# Substitutions in a minibinder against a Rho termination factor N-terminal domain-containing protein

The target was the Rho termination factor N-terminal domain-containing protein from Alicyclobacillus sendaiensis.

Target sequence: MRIFARQALRFDHPQKAEAPVFVRALDFSDVPDWVAESTMFKWAEEEGTVMRVDSKADEVKAENAAADPELKALRATAKELGIPGYTKMSKEQLTQAIEAAKAS

Starting binder sequence: SSREAVEKIIEFLRKHRDSLPPEQQEIADQVIEWLREGAIPISILAKVLRKIVKILDLYGSYEELEKALEKLQ

In silico complex, binder last:
């Protein structure tokens, strides 16, 4: 199961049958399916701190929902420079594209 | 400090754990583990603490905990 988390989270198996699963903030992670049954996942999903990523639309929503001020600033700069596809770029891609546009 | 705020919240949960219904005792234990690892959103922590305070009728004590939560934000 692929998920996106806005904050670092620990998921615990409801029956303690598996080791805890940890995920990083502002990143995608591939986790076992039992994570969806954990208390932390249920609580975090309800408030929007974690989401399931089942489609490309979910990927875009996850990136837009991220409270990442660096990414938001990079996207804003790329938009001003007229860089095509900036909404689909990672921070590294945006940084490289912005530097290329400014060098011209 | 953020470590002091976490320690205050853990101490509150430990102090009042045995007065909670069994379901909330398990939740309190789980929240302590998450706090020690920095693996709980502050919004979720605040909701759990507010629920525990309401169950225990400890509204006077919540103000000190809310200050600790603010230091974590």
């Amino acid at each position: 199961m692929r998920i996106f988390a806005r904050q670092a989270l620990r998921f615990d198996h409801p029956q303690k049958a598996e080791a805890p699963v940890f995920v990083r903030a502002l990143d995608f992670s591939d986790v076992p399916d039992w994570v969806a049954e954990s208390t932390m996942f249920k609580w975090a999903e309800e408030e929007g701190t974690v989401m399931r990523v089942d489609s490309k639309a979910d990927e875009v929503k996850a990136e837009n929902a991220a409270a990442d001020p660096e990414l938001k600033a990079l996207r804003a700069t790329a938009k001003e420079l007229g860089i095509p596809g900036y909404t689909k770029m990672s921070k590294e891609q945006l940084t490289q594209a912005i530097e290329a546009a400014k060098a011209s | 400090s953020s470590r002091e705020a976490v320690e205050k919240i853990i101490e509150f949960l430990r102090k009042h754990r045995d007065s909670l219904p069994p379901e909330q005792q398990e939740i309190a234990d789980q929240v302590i583990e998450w706090l020690r690892e920095g693996a709980i959103p502050i919004s979720i922590l605040a909701k759990v603490l507010r629920k525990i305070v309401k169950i225990l009728d400890l509204y006077g004590s919540y103000e000190e905990l809310e200050k600790a939560l603010e230091k974590l934000q």

All structures and outcomes here were computed, and none was measured.

## 1. Q30->L/I40->V/P41->W/S43->A

The Q30->L/I40->V/P41->W/S43->A variant was predicted to be detrimental. In the starting binder, Q30 and S43 hydrogen-bonded to the target's D12 and E47 respectively, while loop residues I40 and P41 lay against the target's M40. The substitutions removed both hydrogen-bonding groups and put a bulky ring in the loop. No reliable pose emerged, no single change could be blamed, and the start remained the working design.

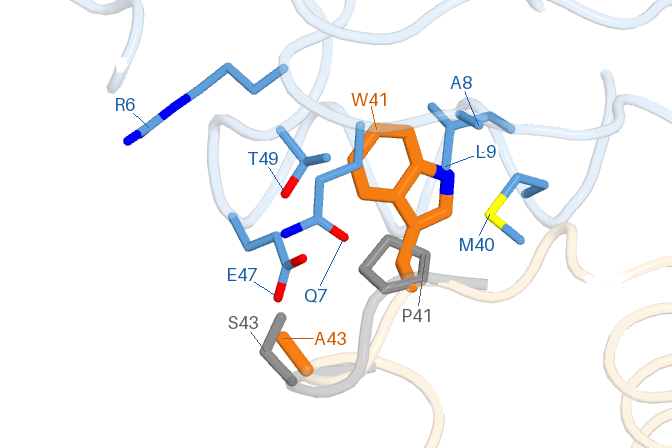
P41->W and S43->A laid onto the earlier pose near target Q7, L9, M40, E47 and T49, with old side chains gray, new ones orange and target residues blue. Only one of the repeated predictions is pictured each time, with dashes for its possible hydrogen bonds; the text counts only contacts that most of the models share.

## 2. I40->T

For the I40->T variant, the predicted strength of binding shrank. The binder's I40, in the loop between helices 2 and 3, had rested on M40 in a target helix, and with threonine the docking became uncertain. Threonine kept the beta branch but was smaller and more polar, probably a poor partner for methionine.

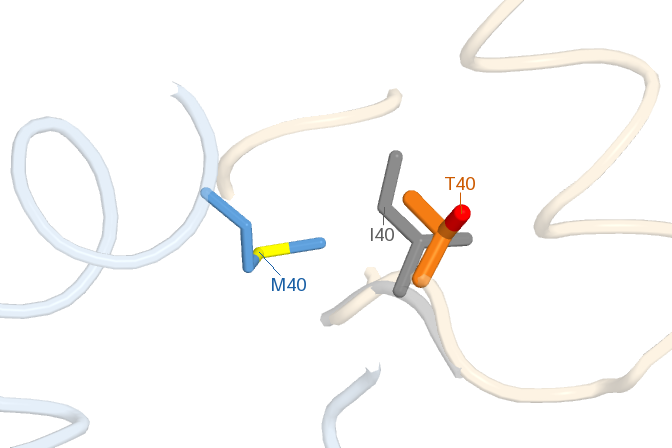
I40->T laid onto the earlier pose beside target M40.

## 3. A39->E

With A39->E in place, the binder was expected to bind the target less well. Its loop residue A39 had tucked against L9 and R10 on a target strand. A glutamate might have seemed a natural partner for that arginine, but the variant found no convincing pose. I suspect the site had room for little more than a methyl group.

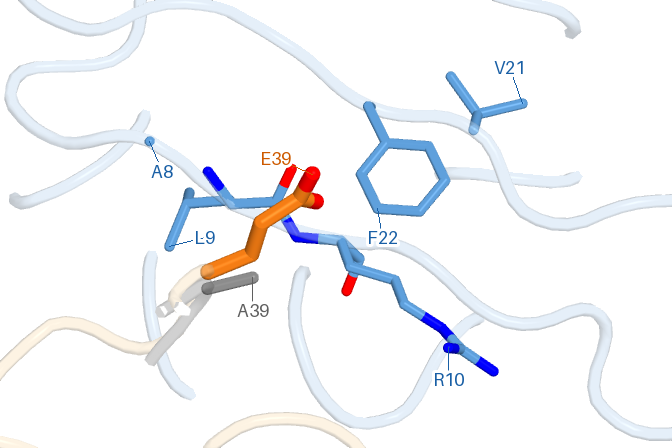
A39->E overlaid on the earlier pose, with target A8, L9, R10 and F22.

## 4. P41->N

The computed verdict on P41->N was unfavorable. The binder's P41, just ahead of helix 3, had nestled among the target's Q7, L9, M40 and T49; the asparagine's contacts could not be assigned with confidence. Proline probably supplied both a compact nonpolar surface and a restrained backbone, neither of which a flexible, polar residue could offer.

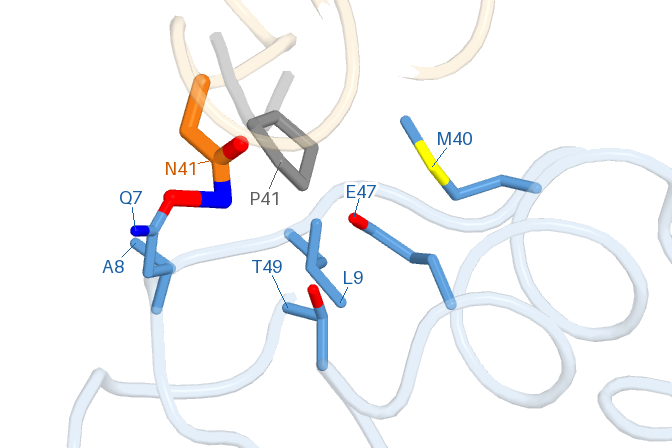
P41->N among target Q7, L9, M40 and T49.

## 5. I44->A

For the I44->A variant, modelled binding weakened. From helix 3, the binder's I44 had covered W43, A44 and E47 on the target's helix. Trimming it to alanine left no dependable pose, presumably because a methyl group could not reach across that surface and bury it.

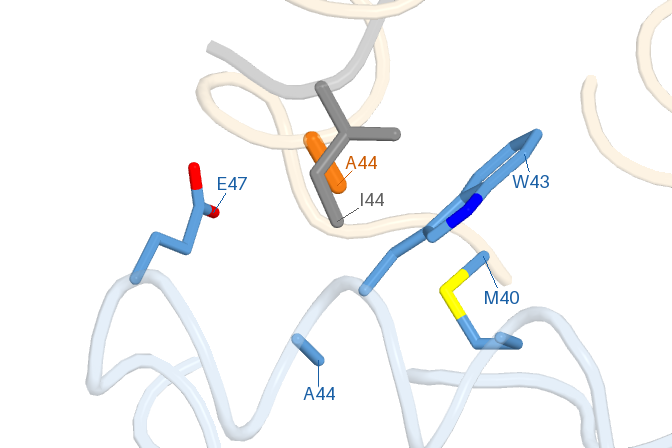
I44->A set on the earlier pose, facing target M40, W43, A44 and E47.

## 6. Q30->E

With Q30->E in place, the prediction was for poorer binding. The binder's Q30, on helix 2, had leaned on the target's D12 and hydrogen-bonded to it. Glutamate kept the shape but exchanged the amide for a negative charge, and the complex became ill defined. Repulsion from D12 was the likely cause, especially with the binder's E33 already close by.

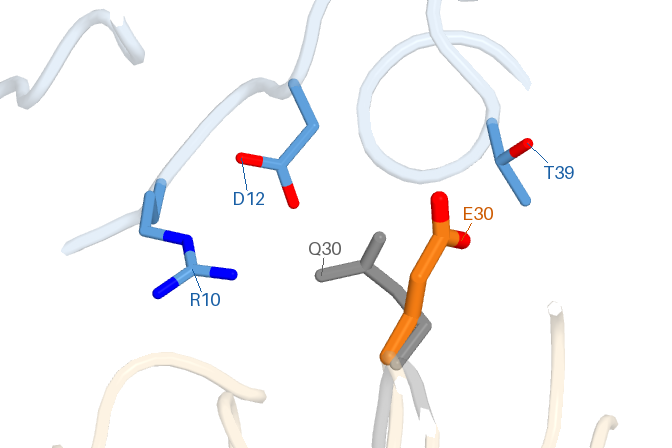
Q30->E near target R10, D12 and T39.

## 7. I27->V/Q30->L/E37->Q/A39->E

The I27->V/Q30->L/E37->Q/A39->E variant came out of the calculation as detrimental. In the working design, I27 grazed the target's W43, Q30 met its D12, and E37 and A39 both contacted its R10, E37 through a salt bridge. The variant could not be placed reliably. A39->E had already hurt alone and may have sufficed here, so the result said little about its companions.

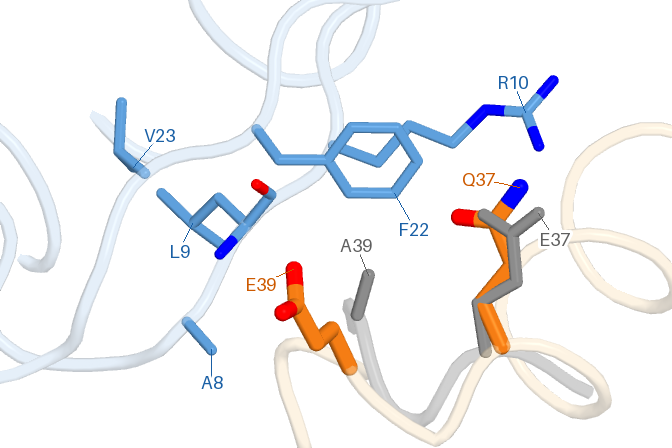
A39->E and E37->Q laid onto the earlier pose, with target L9, R10 and F22.

## 8. A39->W

For the A39->W variant, predicted affinity fell. The largest side chain replaced the methyl group that had fitted against the target's L9 and R10, and no clear binding mode remained. With an acid and an aromatic both losing at this position, size looked a better explanation than charge.

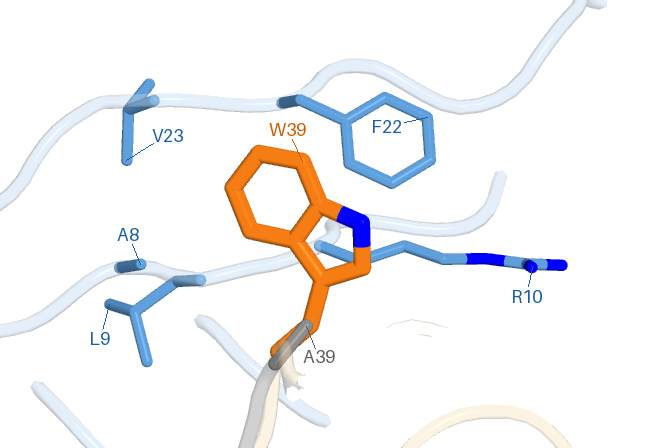
A39->W superposed on the earlier pose beside target A8, L9, R10 and F22.

## 9. E37->H

With E37->H in place, the binder was predicted to bind the target better, and this became the working design. At the end of binder helix 2, E37 had lain against the target's R10 and F22 and formed a salt bridge with R10. Histidine kept only the F22 contact. Its ring may have suited the phenylalanine better than a carboxylate did, while the binder's E33 still paired with R10, but the contacts alone did not explain the gain.

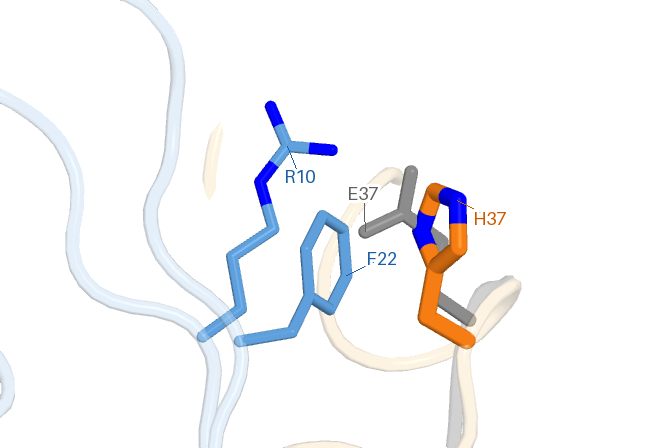
E37->H with target R10 and F22.

## 10. I40->L

The predicted verdict on I40->L was strongly detrimental. The binder's isoleucine had sat against the target's M40, whereas the leucine variant gave no trustworthy pose. The two residues were alike in size and hydrophobicity, so together with the threonine result this suggested that the position needed isoleucine's shape as well as its nonpolar character.

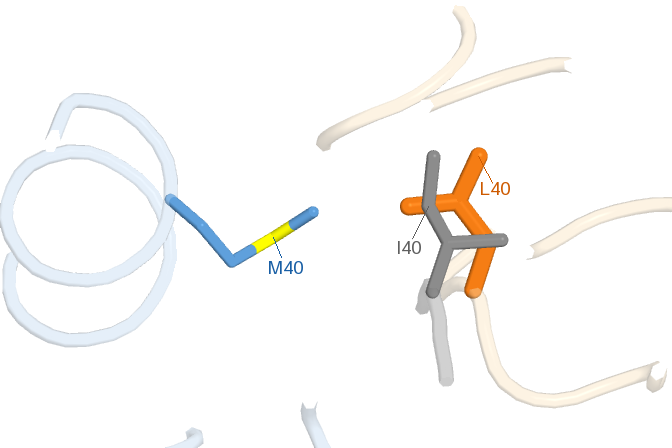
I40->L next to target M40.

## 11. W34->Y

For the W34->Y variant, the computed strength of binding shrank sharply. From helix 2, the binder's W34 had hydrogen-bonded to the target's D12 and to the backbone of its R10, while pressing against target R10, M40 and W43. It thus bridged the strand and the helix of the site. Tyrosine left the pose unresolved, probably because a single ring with a differently placed donor could not reproduce that arrangement.

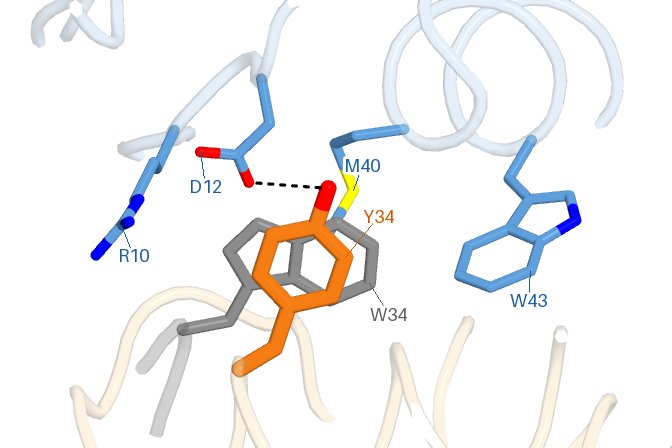
W34->Y amid target R10, D12, M40 and W43.

## 12. E26->D/Q30->M/E33->L/A39->F

With E26->D/Q30->M/E33->L/A39->F in place, the binder was expected to bind far worse. In the working design, E26 only brushed the target's K16, and Q30 by now only brushed its D12. More was at stake at binder E33, salt-bridged to target R10, and at binder A39, close against the target's strand. Losing that charge pair and crowding the alanine site could each explain the lack of a settled pose, though neither was isolated.

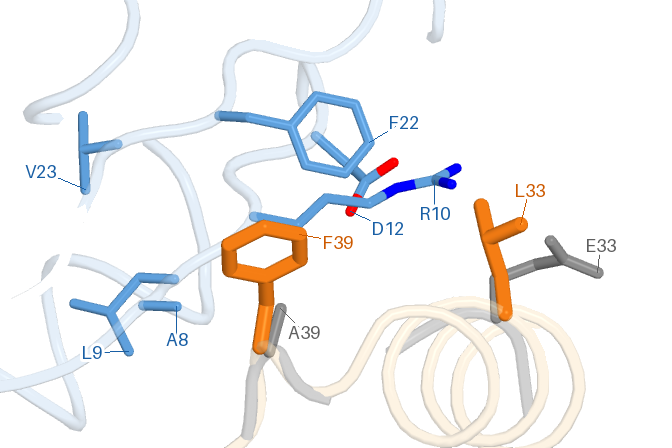
A39->F and E33->L laid onto the earlier pose near target L9, R10, D12 and F22.

## 13. E26->I/W34->I/A39->G/I44->K

The E26->I/W34->I/A39->G/I44->K variant was computed to be severely detrimental. Binder E26 had been peripheral, but the other substitutions removed the bridging tryptophan, took away the methyl group against target L9 and R10, and put a charge where isoleucine had covered target W43 and A44. No credible complex resulted. Any attraction between the lysine and the target's E47 apparently could not compensate.

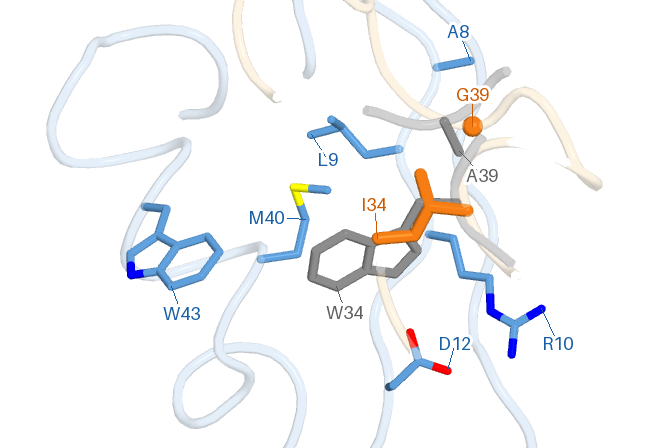
W34->I and A39->G overlaid on the earlier pose, with target L9, R10, D12, M40 and W43.

## 14. Q30->L

For the Q30->L variant, the predicted strength of binding grew greatly, and it became the working design, with H37 retained. Where the binder's glutamine had scarcely reached the target's D12, leucine packed against it, and the binder's I27, a helical turn away, now settled onto the target's W43. Closer packing along helix 2 seemed the likely benefit, even beside an acidic residue. The same substitution had appeared in variants 1 and 7, where its companions, or the absence of H37, may have hidden its value.

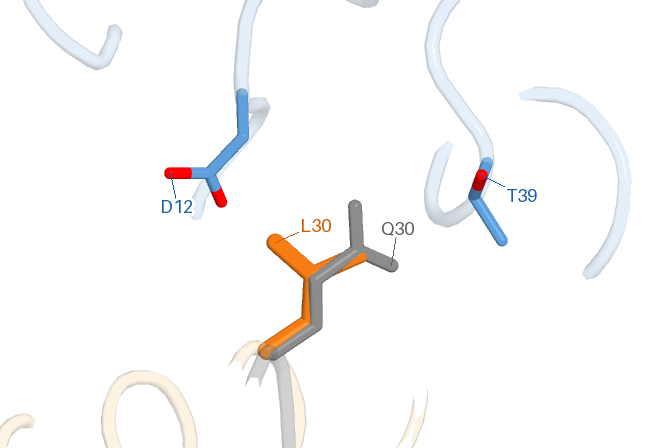
Q30->L near target D12 and T39, with the old binder laid onto the new pose.

## 15. L30->I/E33->D/I40->M/I42->T

With L30->I/E33->D/I40->M/I42->T in place, modelled binding was much poorer. The binder's L30 had packed against target D12, its E33 had paired with target R10, its I40 had met target M40, and its I42 had skimmed target Q7. Although mostly conservative, the changes left no secure pose. Aspartate may have been too short for the salt bridge, or altered branching at binder positions 30 and 40 may have spoiled the fit.

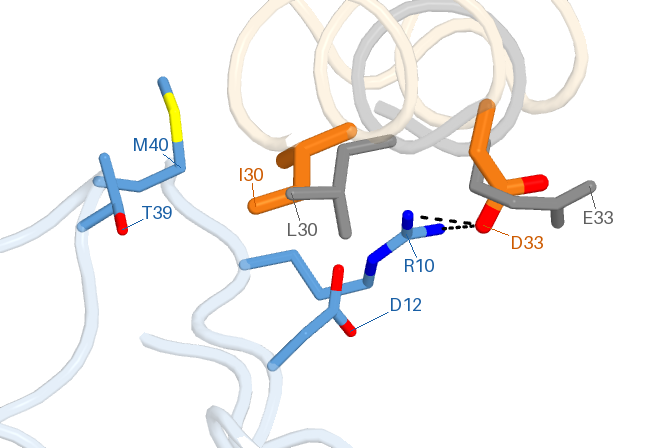
E33->D and L30->I with target R10, D12, T39 and M40.

## 16. E33->Q/A39->M/I40->A/I44->V

The computed verdict on E33->Q/A39->M/I40->A/I44->V was a large loss. The binder gave up the charge that had paired with the target's R10, gained bulk against the target's strand, and lost nonpolar surface facing the target's M40 and W43. The new contacts were too uncertain to read. Enlarging binder A39 and shrinking I40 or I44 echoed earlier losses, but their shares could not be separated.

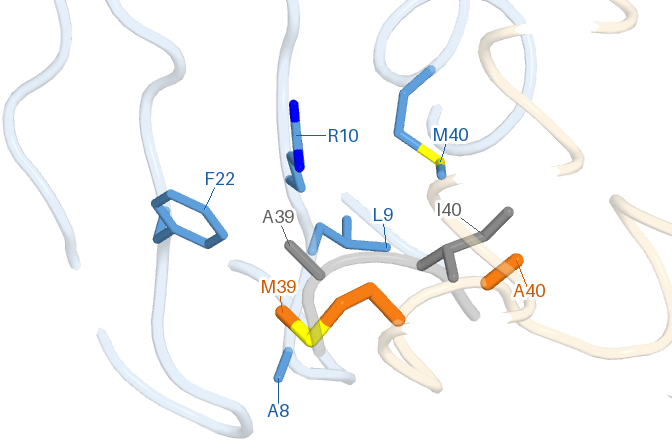
A39->M and I40->A beside target L9, R10, F22 and M40.

## 17. I27->M/H37->D/P41->H/S43->N

For the I27->M/H37->D/P41->H/S43->N variant, predicted affinity dropped steeply. In the working design, H37 lay against the target's F22 and by this stage also hydrogen-bonded to its R10. Binder I27 met target W43, binder P41 fitted among target Q7, L9 and M40, and binder S43 hydrogen-bonded to target E47. The variant had no well-defined pose. Earlier single substitutions made the loss of the proline and of H37 reasonable suspects, without proving either.

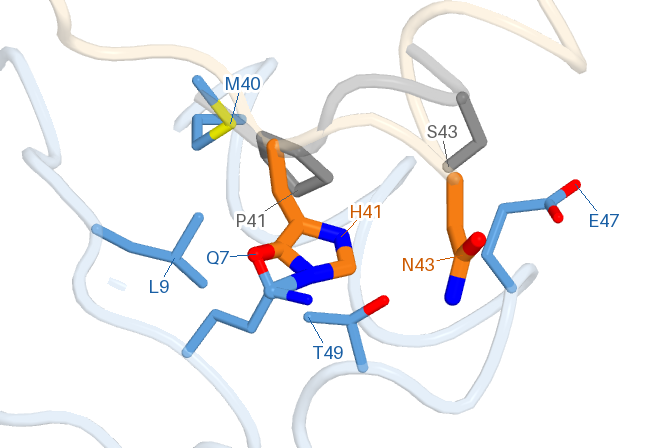
P41->H and S43->N near target Q7, L9, M40, E47 and T49.

## 18. E26->Y/G38->D/Y59->P/S61->A

With E26->Y/G38->D/Y59->P/S61->A in place, the binder was predicted to bind better, and all four substitutions were kept. Binder E26 had made no steady contact in the working design, whereas tyrosine lightly touched the target's H13, P14 and T39. Binder position 38 grazed target A8 both before and after, and positions 59 and 61, in helix 4, had no lasting contact in either form. The tyrosine may have extended the rim of the interface, but such faint contacts did not establish the source of the gain.

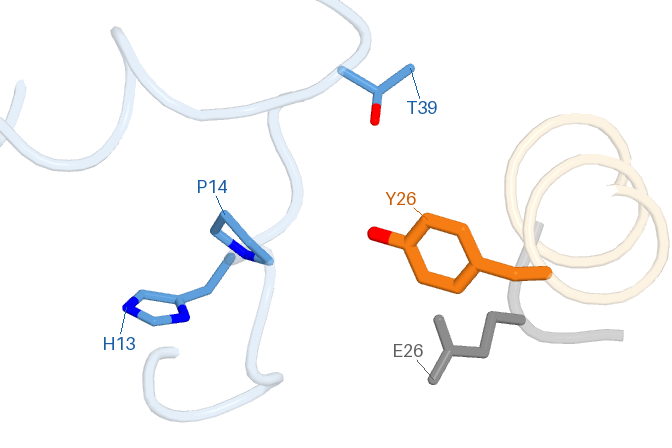
E26->Y with target H13, P14 and T39.

## The final design

The best design came from variant 18 and carried E26->Y/Q30->L/E37->H/G38->D/Y59->P/S61->A. It was predicted to bind far better than the start, with a confidently modelled interface.

Final binder sequence: SSREAVEKIIEFLRKHRDSLPPEQQYIADLVIEWLRHDAIPISILAKVLRKIVKILDLPGAYEELEKALEKLQ

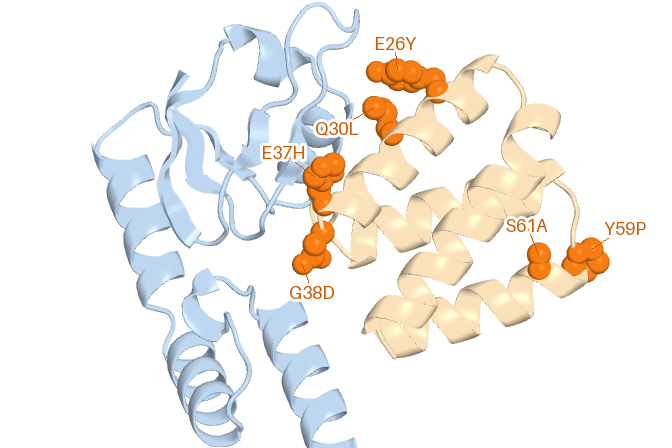
The whole final complex, with the target pale blue, the binder pale orange and the side chains that differ from the start as orange spheres.

## What this target wants from a binder

The predictions favored a closely fitted, largely nonpolar core spanning the target's strand at L9 and R10 and its helix around M40 and W43. On the binder, that meant tryptophan at 34 to bridge the two, a small alanine at 39, isoleucine at 40 and 44, and proline at 41. Every single substitution tried at these positions lowered predicted binding. The binder's I27 and V48 added nonpolar cover for the target's W43.

Around that core, the predictions preferred leucine at binder position 30 against target D12, and histidine at 37 against target F22 and within reach of R10. The best design also kept a salt bridge from binder E33 to target R10 and a hydrogen bond from binder S43 to target E47, although neither was tested alone. Tyrosine at binder position 26 was favored only as part of a group.

The changes to avoid, by these predictions, were bulk at binder position 39, an acid at 30 beside the target's D12, smaller or more polar replacements at 40 and 44, and loss of the proline at 41. Even swaps as mild-looking as I40->L and W34->Y carried a large predicted cost.